Shaping a nanobody against a type II secretion system protein

How can one small binding surface suit both greasy and charged side chains? The mostly helical site on this target, a type II secretion system protein, sets nonpolar and aromatic residues beside acidic ones and lysines. None of the nanobodies here has been made or tested, so all structures and binding effects are predictions.

Target sequence: MHKQAILTQLGYGLTPSTEAQLDRVIAHTVGFENVEKHLIALHDALKAYHGFVALSSNKDYFKIKNEAPSSEMIEEVNDMILKWSAKYKITVEKVPNKNTYYVIGYKS

Starting nanobody: QLQLVESGGGLVQAGGSMRLSCAASGSFPVLNMGWHRQAPGKQRELVAAILGMFTEYDDSVKGRFTISRDNTKNTVYLQMNSLKVEDTAVYYCARIKSSTLAVRYWGQGTQVTVSS

Predicted structure:
């Protein structure tokens, strides 16, 4: 039930495939109980700025995508993601050559 | 072509309230914004900042001032309560860089005068 709410909040359909993917991603995310609330809040905040949270198609991570339409907006959205990461002690790893970050997990 | 248009300043008695508005006239979303103030003979100082989903306040205004954003109007507000004479200043909204708080663009400023 709780995992189905996460999928719905991120805009995914409830299928065996998306549920299994979410299970793997949650299991791979260090300290997910300390990440979930803040990740959903980030997703909601990013919507106005051409950003969102998604499940990675080829790794077992949540990813944060920045699809802002100009270099200035890209920089500002990246700054928001990095400030979010620092404030909540959630480690992210930037995907090379993309405005995309993997969510590694909570680091106490 | 980002333009910042401040409004809402004026004269108010101590203990009163006032709300400042800062509308961004372009289509650019106001993500990282600050309210700064400059009292006579003083340097311009950051009073409140809205940094994406986070807010920060100078200690002198904490609990009395609230910064907020309405994304549908591309507008940032400063609600000022329990105003004091020492809050008298020209208030500037500014677009700032989240990581350093460096100002990218200034508004024109609006005078706030608090009388005893």
């Amino acid at each position: 039930m709780h995992k189905q709410a996460i999928l719905t909040q991120l805009g995914y359909g409830l299928t065996p495939s998306t549920e299994a993917q979410l299970d793997r991603v949650i299991a791979h995310t260090v300290g997910f109980e300390n990440v979930e609330k803040h990740l959903i809040a980030l997703h909601d905040a990013l919507k106005a700025y051409h950003g969102f949270v998604a499940l990675s198609s080829n790794k077992d991570y949540f990813k944060i995508k920045n699809e802002a339409p100009s270099s200035e907006m890209i920089e500002e959205v990246n700054d928001m993601i990095l400030k979010w990461s620092a404030k909540y002690k959630i480690t992210v790893e930037k995907v090379p050559n993309k405005n995309t970050y993997y969510v590694i997990g909570y680091k106490s | 072509q980002l333009q910042l248009v401040e409004s809402g300043g004026g004269l108010v008695q101590a203990g009163g309230s006032m709300r400042l508005s800062c509308a961004a006239s372009g289509s650019f979303p106001v993500l990282n914004m600050g309210w700064h103030r400059q009292a006579p003979g003083k340097q311009r100082e950051l009073v409140a900042a809205i940094l994406g989903m986070f807010t920060e306040y100078d200690d002198s205004v904490k609990g009395r001032f609230t910064i907020s954003r309405d994304n549908t109007k591309n507008t940032v507000y400063l609600q000022m309560n329990s105003l004091k004479v020492e809050d008298t200043a020209v208030y500037y909204c500014a677009r700032i860089k989240s990581s350093t708080l460096a100002v990218r663009y200034w508004g024109q400023g609006t005078q706030v005068t608090v009388s005893s």

Numbering runs sequentially along each chain, without an antibody scheme. In the starting binder, CDR1 lies against target Y49, M73, E76 and V77, CDR2 covers the area around target M80 and W84, and CDR3 pairs with target E72, E75 and E76. Each step makes replacements in the current lead, the best design so far, and is judged against it.

Does F28V + M53I strengthen the binder's hold on the target? No, predicted binding gets far weaker. Binder F28 rests on target M73, while binder M53 spans target A41, L42, A45, M80 and W84. The variant cannot be placed reliably, and this step alone cannot divide the blame between its replacements.

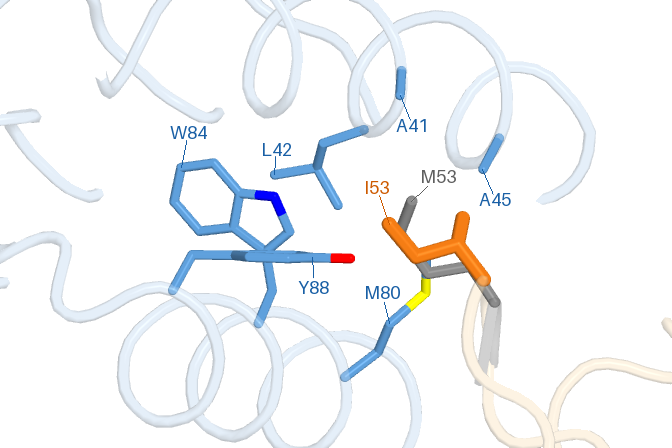
Binder M53I is shown near target A45, M80 and W84, with the old side chain gray, the new one orange and target residues blue. Dashes in these pictures mark polar contacts in a single prediction; the discussion ignores those that don't recur across predictions.

Does the F28Y + F54Y variant bind more tightly than the current lead? No, it is predicted to bind far less tightly. Binder F28 meets target M73, and binder F54 lies against target K83, W84, K87 and Y88. Each ring gains a hydroxyl that may be costly to bury, but no dependable model shows where either goes.

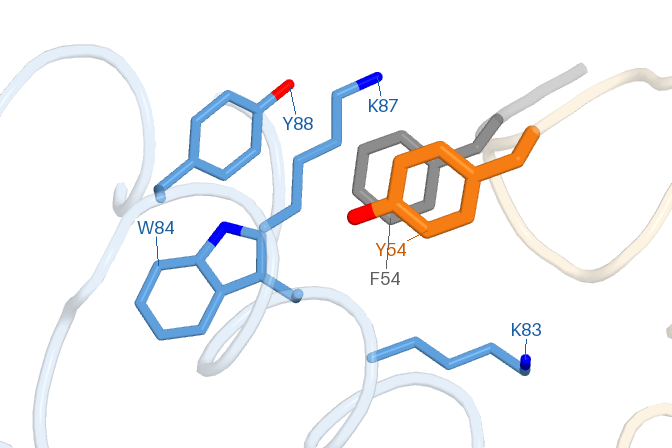
Binder F54Y is shown with target K83, W84, K87 and Y88.

Is L31I a gain, a loss or a wash? A predicted wash, so leucine stays. Isoleucine keeps target Y49 and E76 and trades V77 for M80. Binder N32 gains a hydrogen bond to target E76, while binder F28 leaves target M73 and binder R104 loses its salt bridge to target E72. These changes may simply cancel.

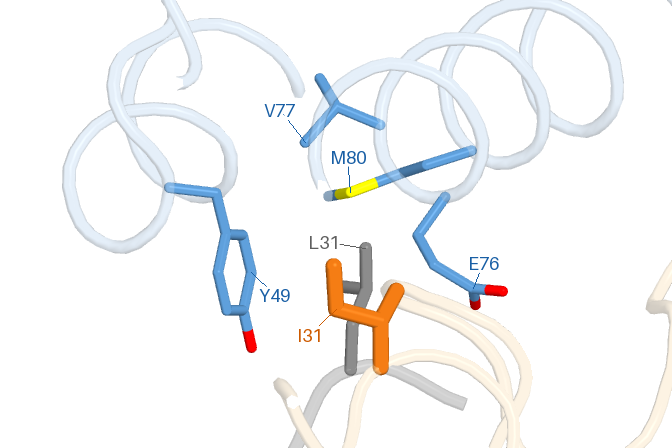
Binder L31I is shown with target Y49, E76, V77 and M80.

Does M53I alone impair binding? Yes, computed binding is impaired. Methionine's flexible chain reaches target A41, L42, A45, M80 and W84. Isoleucine is also nonpolar, but it is shorter and branches next to the backbone. Shape is the likely problem, although the variant's placement is uncertain.

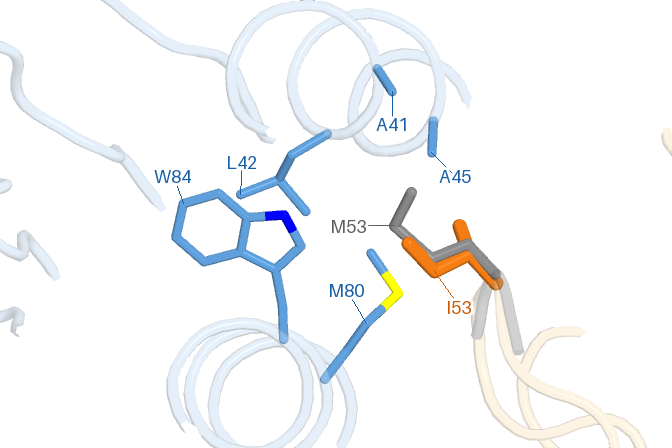
Binder M53I is shown with target A41, L42, A45, M80 and W84.

Will L31N + G52A let the binder engage more strongly? No, far less strongly in the prediction. Binder L31 sits against target Y49, E76 and V77, and binder G52 grazes target M80. A polar amide may suit that surface poorly, or the added methyl may crowd CDR2. With no trustworthy structure, the cause stays open.

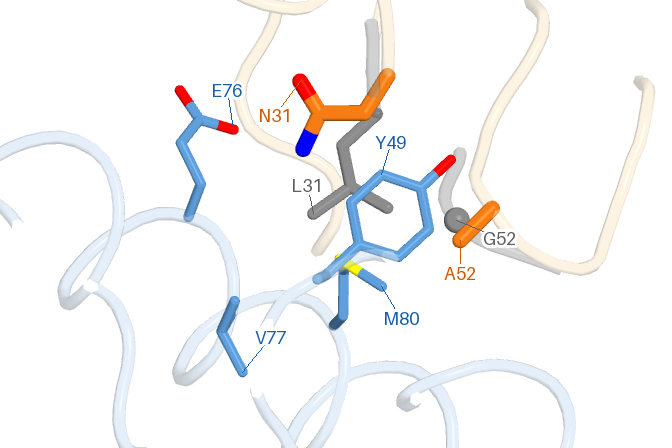
Binder L31N + G52A is shown with target Y49, E76, V77 and M80.

Which word fits binding with F28I, stronger or weaker? Neither, as it is predicted to be about equal, and phenylalanine stays. The ring touches target M73, whereas isoleucine finds no lasting partner, which suggests that this contact contributes little.

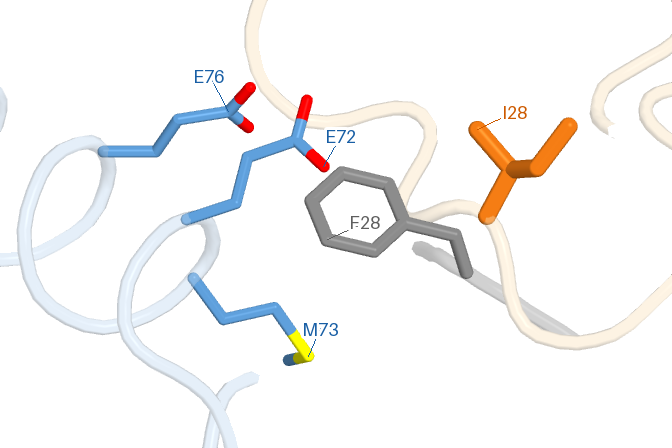
Binder F28I is shown with target E72, M73 and E76.

Does R95N strengthen the binder's hold? No, modelled binding gets far weaker. This CDR3 arginine lies along target E72 and forms salt bridges with E72 and E76. Short, neutral asparagine cannot supply that charge pairing, a plausible explanation even though its own contacts are unresolved.

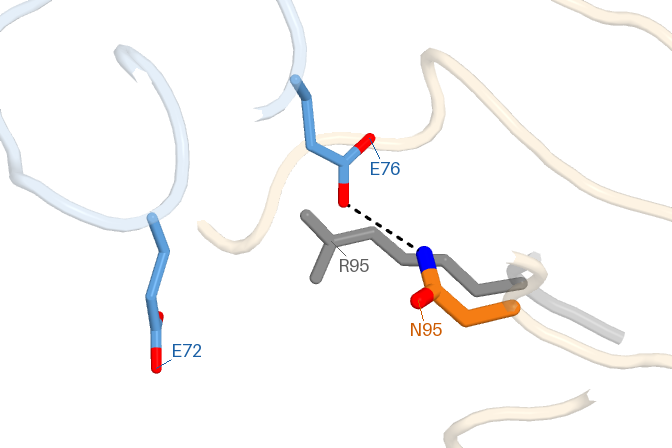
Binder R95N is shown with target E72 and E76.

Does the R104S variant bind more tightly than the current lead? No, about as tightly by prediction, so the starting design remains the lead. Serine gives up salt bridges to target E72 and E75 and makes no persistent contact. Some salt bridges apparently add little, perhaps because water serves the separated charges nearly as well.

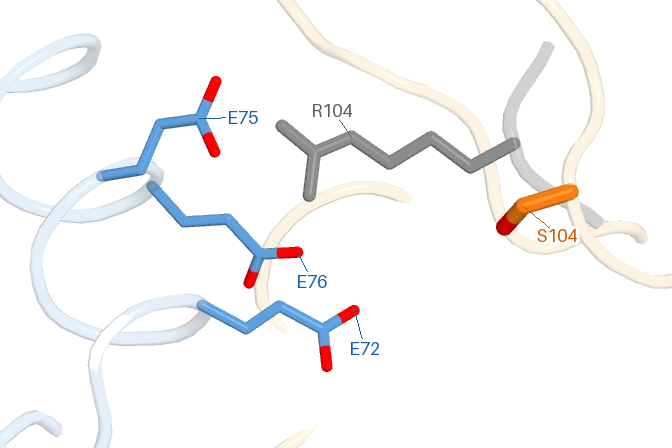
Binder R104S is shown with target E72, E75 and E76.

Is F54Y alone a gain, a loss or a wash? A predicted loss. Phenylalanine nestles among target K83, W84, K87 and Y88, where lysine's carbon chain can act as a nonpolar surface. Tyrosine's hydroxyl may lack room or a partner there, but the model is too uncertain to tell.

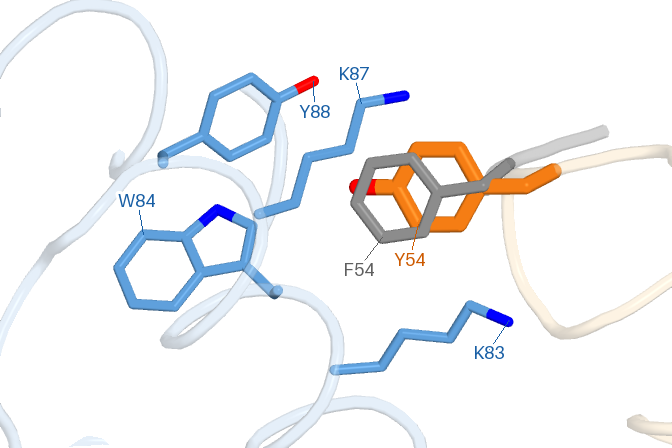
Binder F54Y is shown beside target K83, W84, K87 and Y88.

Does L31M impair binding? No, it improves predicted binding and enters the current lead. Methionine keeps leucine's contacts with target Y49, E76 and V77 and adds M80. Isoleucine reaches M80 but gives up V77, so the longer, unbranched chain may help by covering both. Elsewhere, binder P29 leaves target M73, and binder R104 settles against target E72 while losing its salt bridge to target E75.

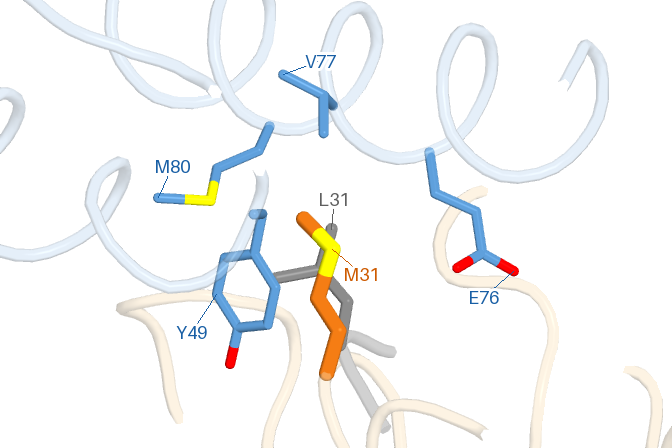
Binder L31M is shown with target Y49, E76, V77 and M80.

Will S98L + S99R let the binder engage more strongly? Yes, far more strongly by prediction, and both replacements carry forward. At binder position 98, a hydrogen bond to target D79 gives way to leucine lying across D79, M80 and K83. At binder position 99, arginine rests on target D79, which serine only brushes. Broader coverage by CDR3 probably outweighs a lost hydrogen bond from binder N71 to target Y49, though this step cannot credit either replacement separately.

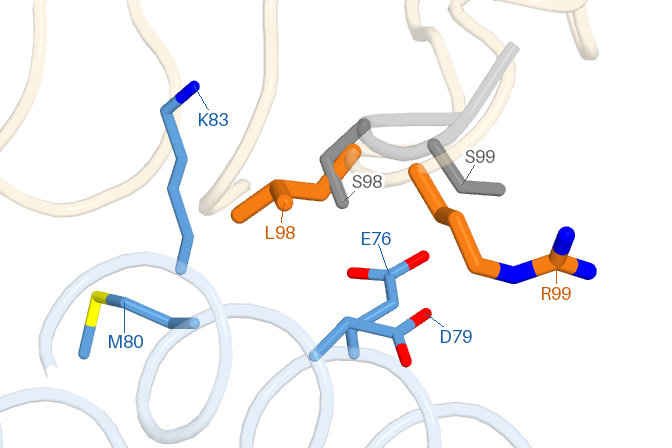
Binder S98L + S99R is shown with target E76, D79, M80 and K83.

Which word fits binding with M53V, stronger or weaker? Weaker, by a large predicted margin. Valine keeps target A45 and M80 but loses A41, L42 and W84, presumably for lack of reach. New contacts elsewhere, including a salt bridge from binder R99 to target D79, do not compensate.

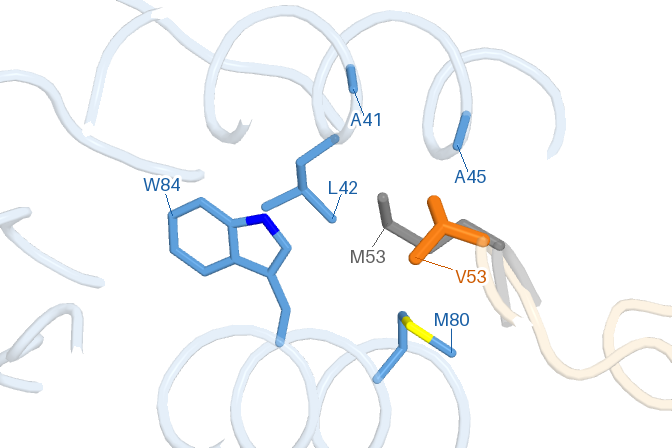
Binder M53V is shown with target A41, L42, A45, M80 and W84.

Does R95Y strengthen the binder's hold? No, predicted binding gets far weaker. In the current lead, arginine forms a salt bridge with target E72, whereas tyrosine only skims E72 and E76. Binder K97 picks up a salt bridge to target E76 without rescuing the variant. Since small and large neutral replacements both fare badly, positive charge at position 95 probably matters.

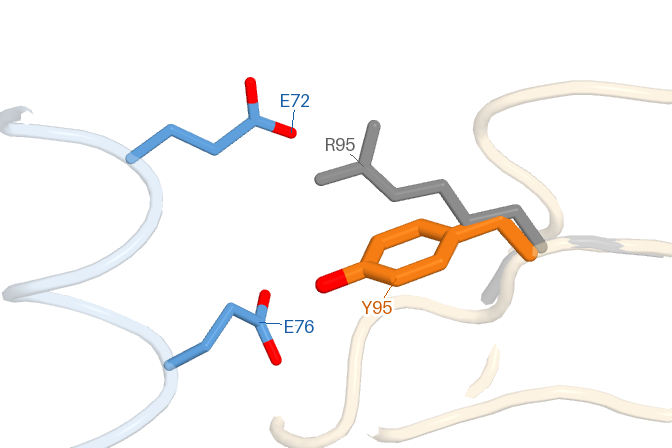
Binder R95Y is shown with target E72 and E76.

Does the M53I variant, now carrying M31, L98 and R99, bind more tightly than the current lead? No, it is expected to bind far less tightly. Like valine, isoleucine retains target A45 and M80 but misses A41, L42 and W84, and binder R99 also slips off target D79. Methionine's reach appears to matter in this background too.

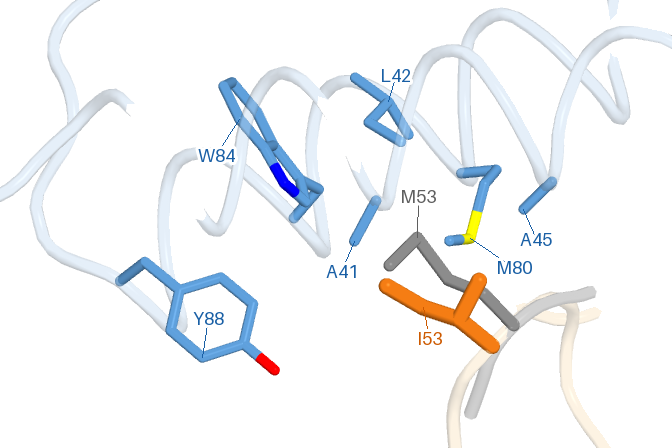
Binder M53I is shown among target A41, L42, A45, M80, W84 and Y88.

Is R99S a gain, a loss or a wash? A large predicted loss. Serine hardly reaches target D79, and binder N32 loses a hydrogen bond to target E76, although binder N71 regains its bond to target Y49. Because binder L98 is unchanged, this step isolates a contribution from arginine, plausibly through its length and its charge near an acidic residue.

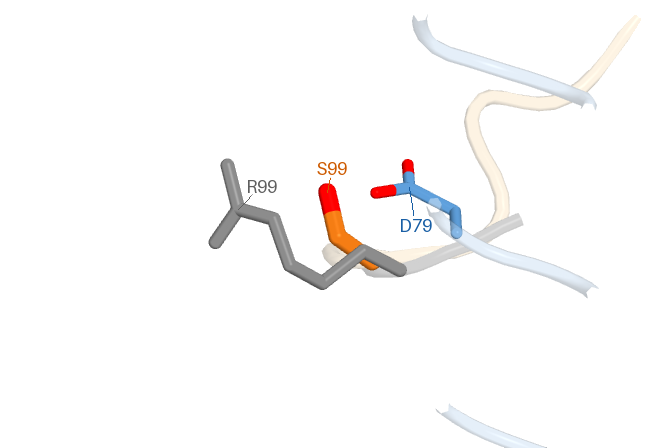
Binder R99S is shown with target D79.

Does F54W impair binding? No, it improves computed binding and joins the current lead. Tryptophan keeps target K83, W84, K87 and Y88, adds M80 and forms a hydrogen bond to Y88. Binder P29 also regains target Y49 and M73. The larger ring seems to fill the site better, and its NH may be better placed than tyrosine's hydroxyl.

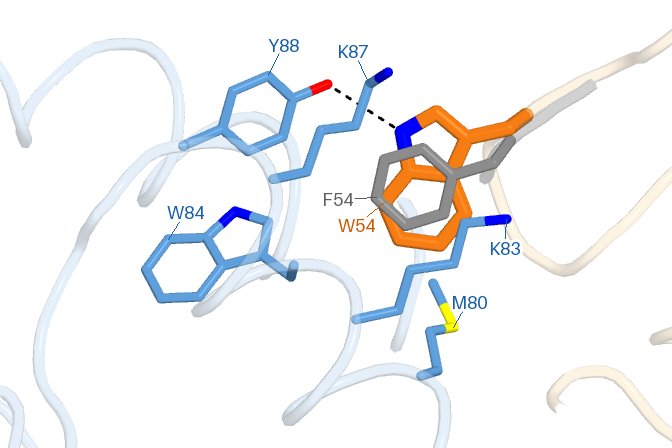
Binder F54W is shown with target M80, K83, W84, K87 and Y88.

The best design overall carries L31M + F54W + S98L + S99R. Its interface is modelled with confidence, and its predicted binding is far better than the starting design's.

Final nanobody: QLQLVESGGGLVQAGGSMRLSCAASGSFPVMNMGWHRQAPGKQRELVAAILGMWTEYDDSVKGRFTISRDNTKNTVYLQMNSLKVEDTAVYYCARIKLRTLAVRYWGQGTQVTVSS

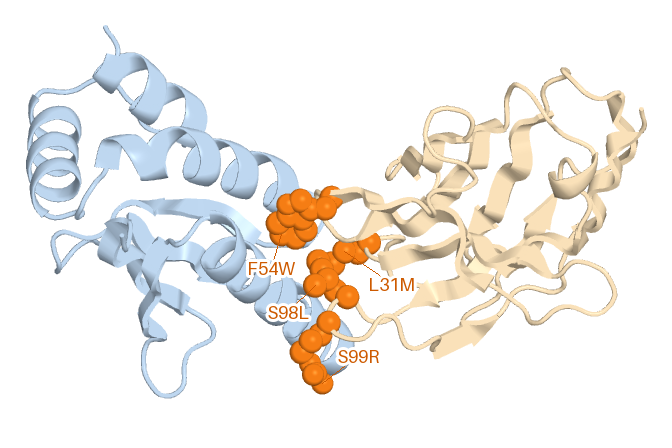
The whole final complex shows the target in pale blue and the binder in pale orange, with side chains that differ from the start as orange spheres.

The predictions favor a binder that surrounds target M80 with long or broad nonpolar side chains: methionine at binder positions 31 and 53, and tryptophan at 54. Leucine at 98 joins that cluster, though its separate benefit is not established. Beside it, they favor arginine at binder positions 95 and 99, facing target E72 and D79. Binder positions 28 and 104 look more forgiving, on the evidence of one single replacement each. The predictions argue against valine or isoleucine at 53, tyrosine at 54, and giving up the arginine at either 95 or 99.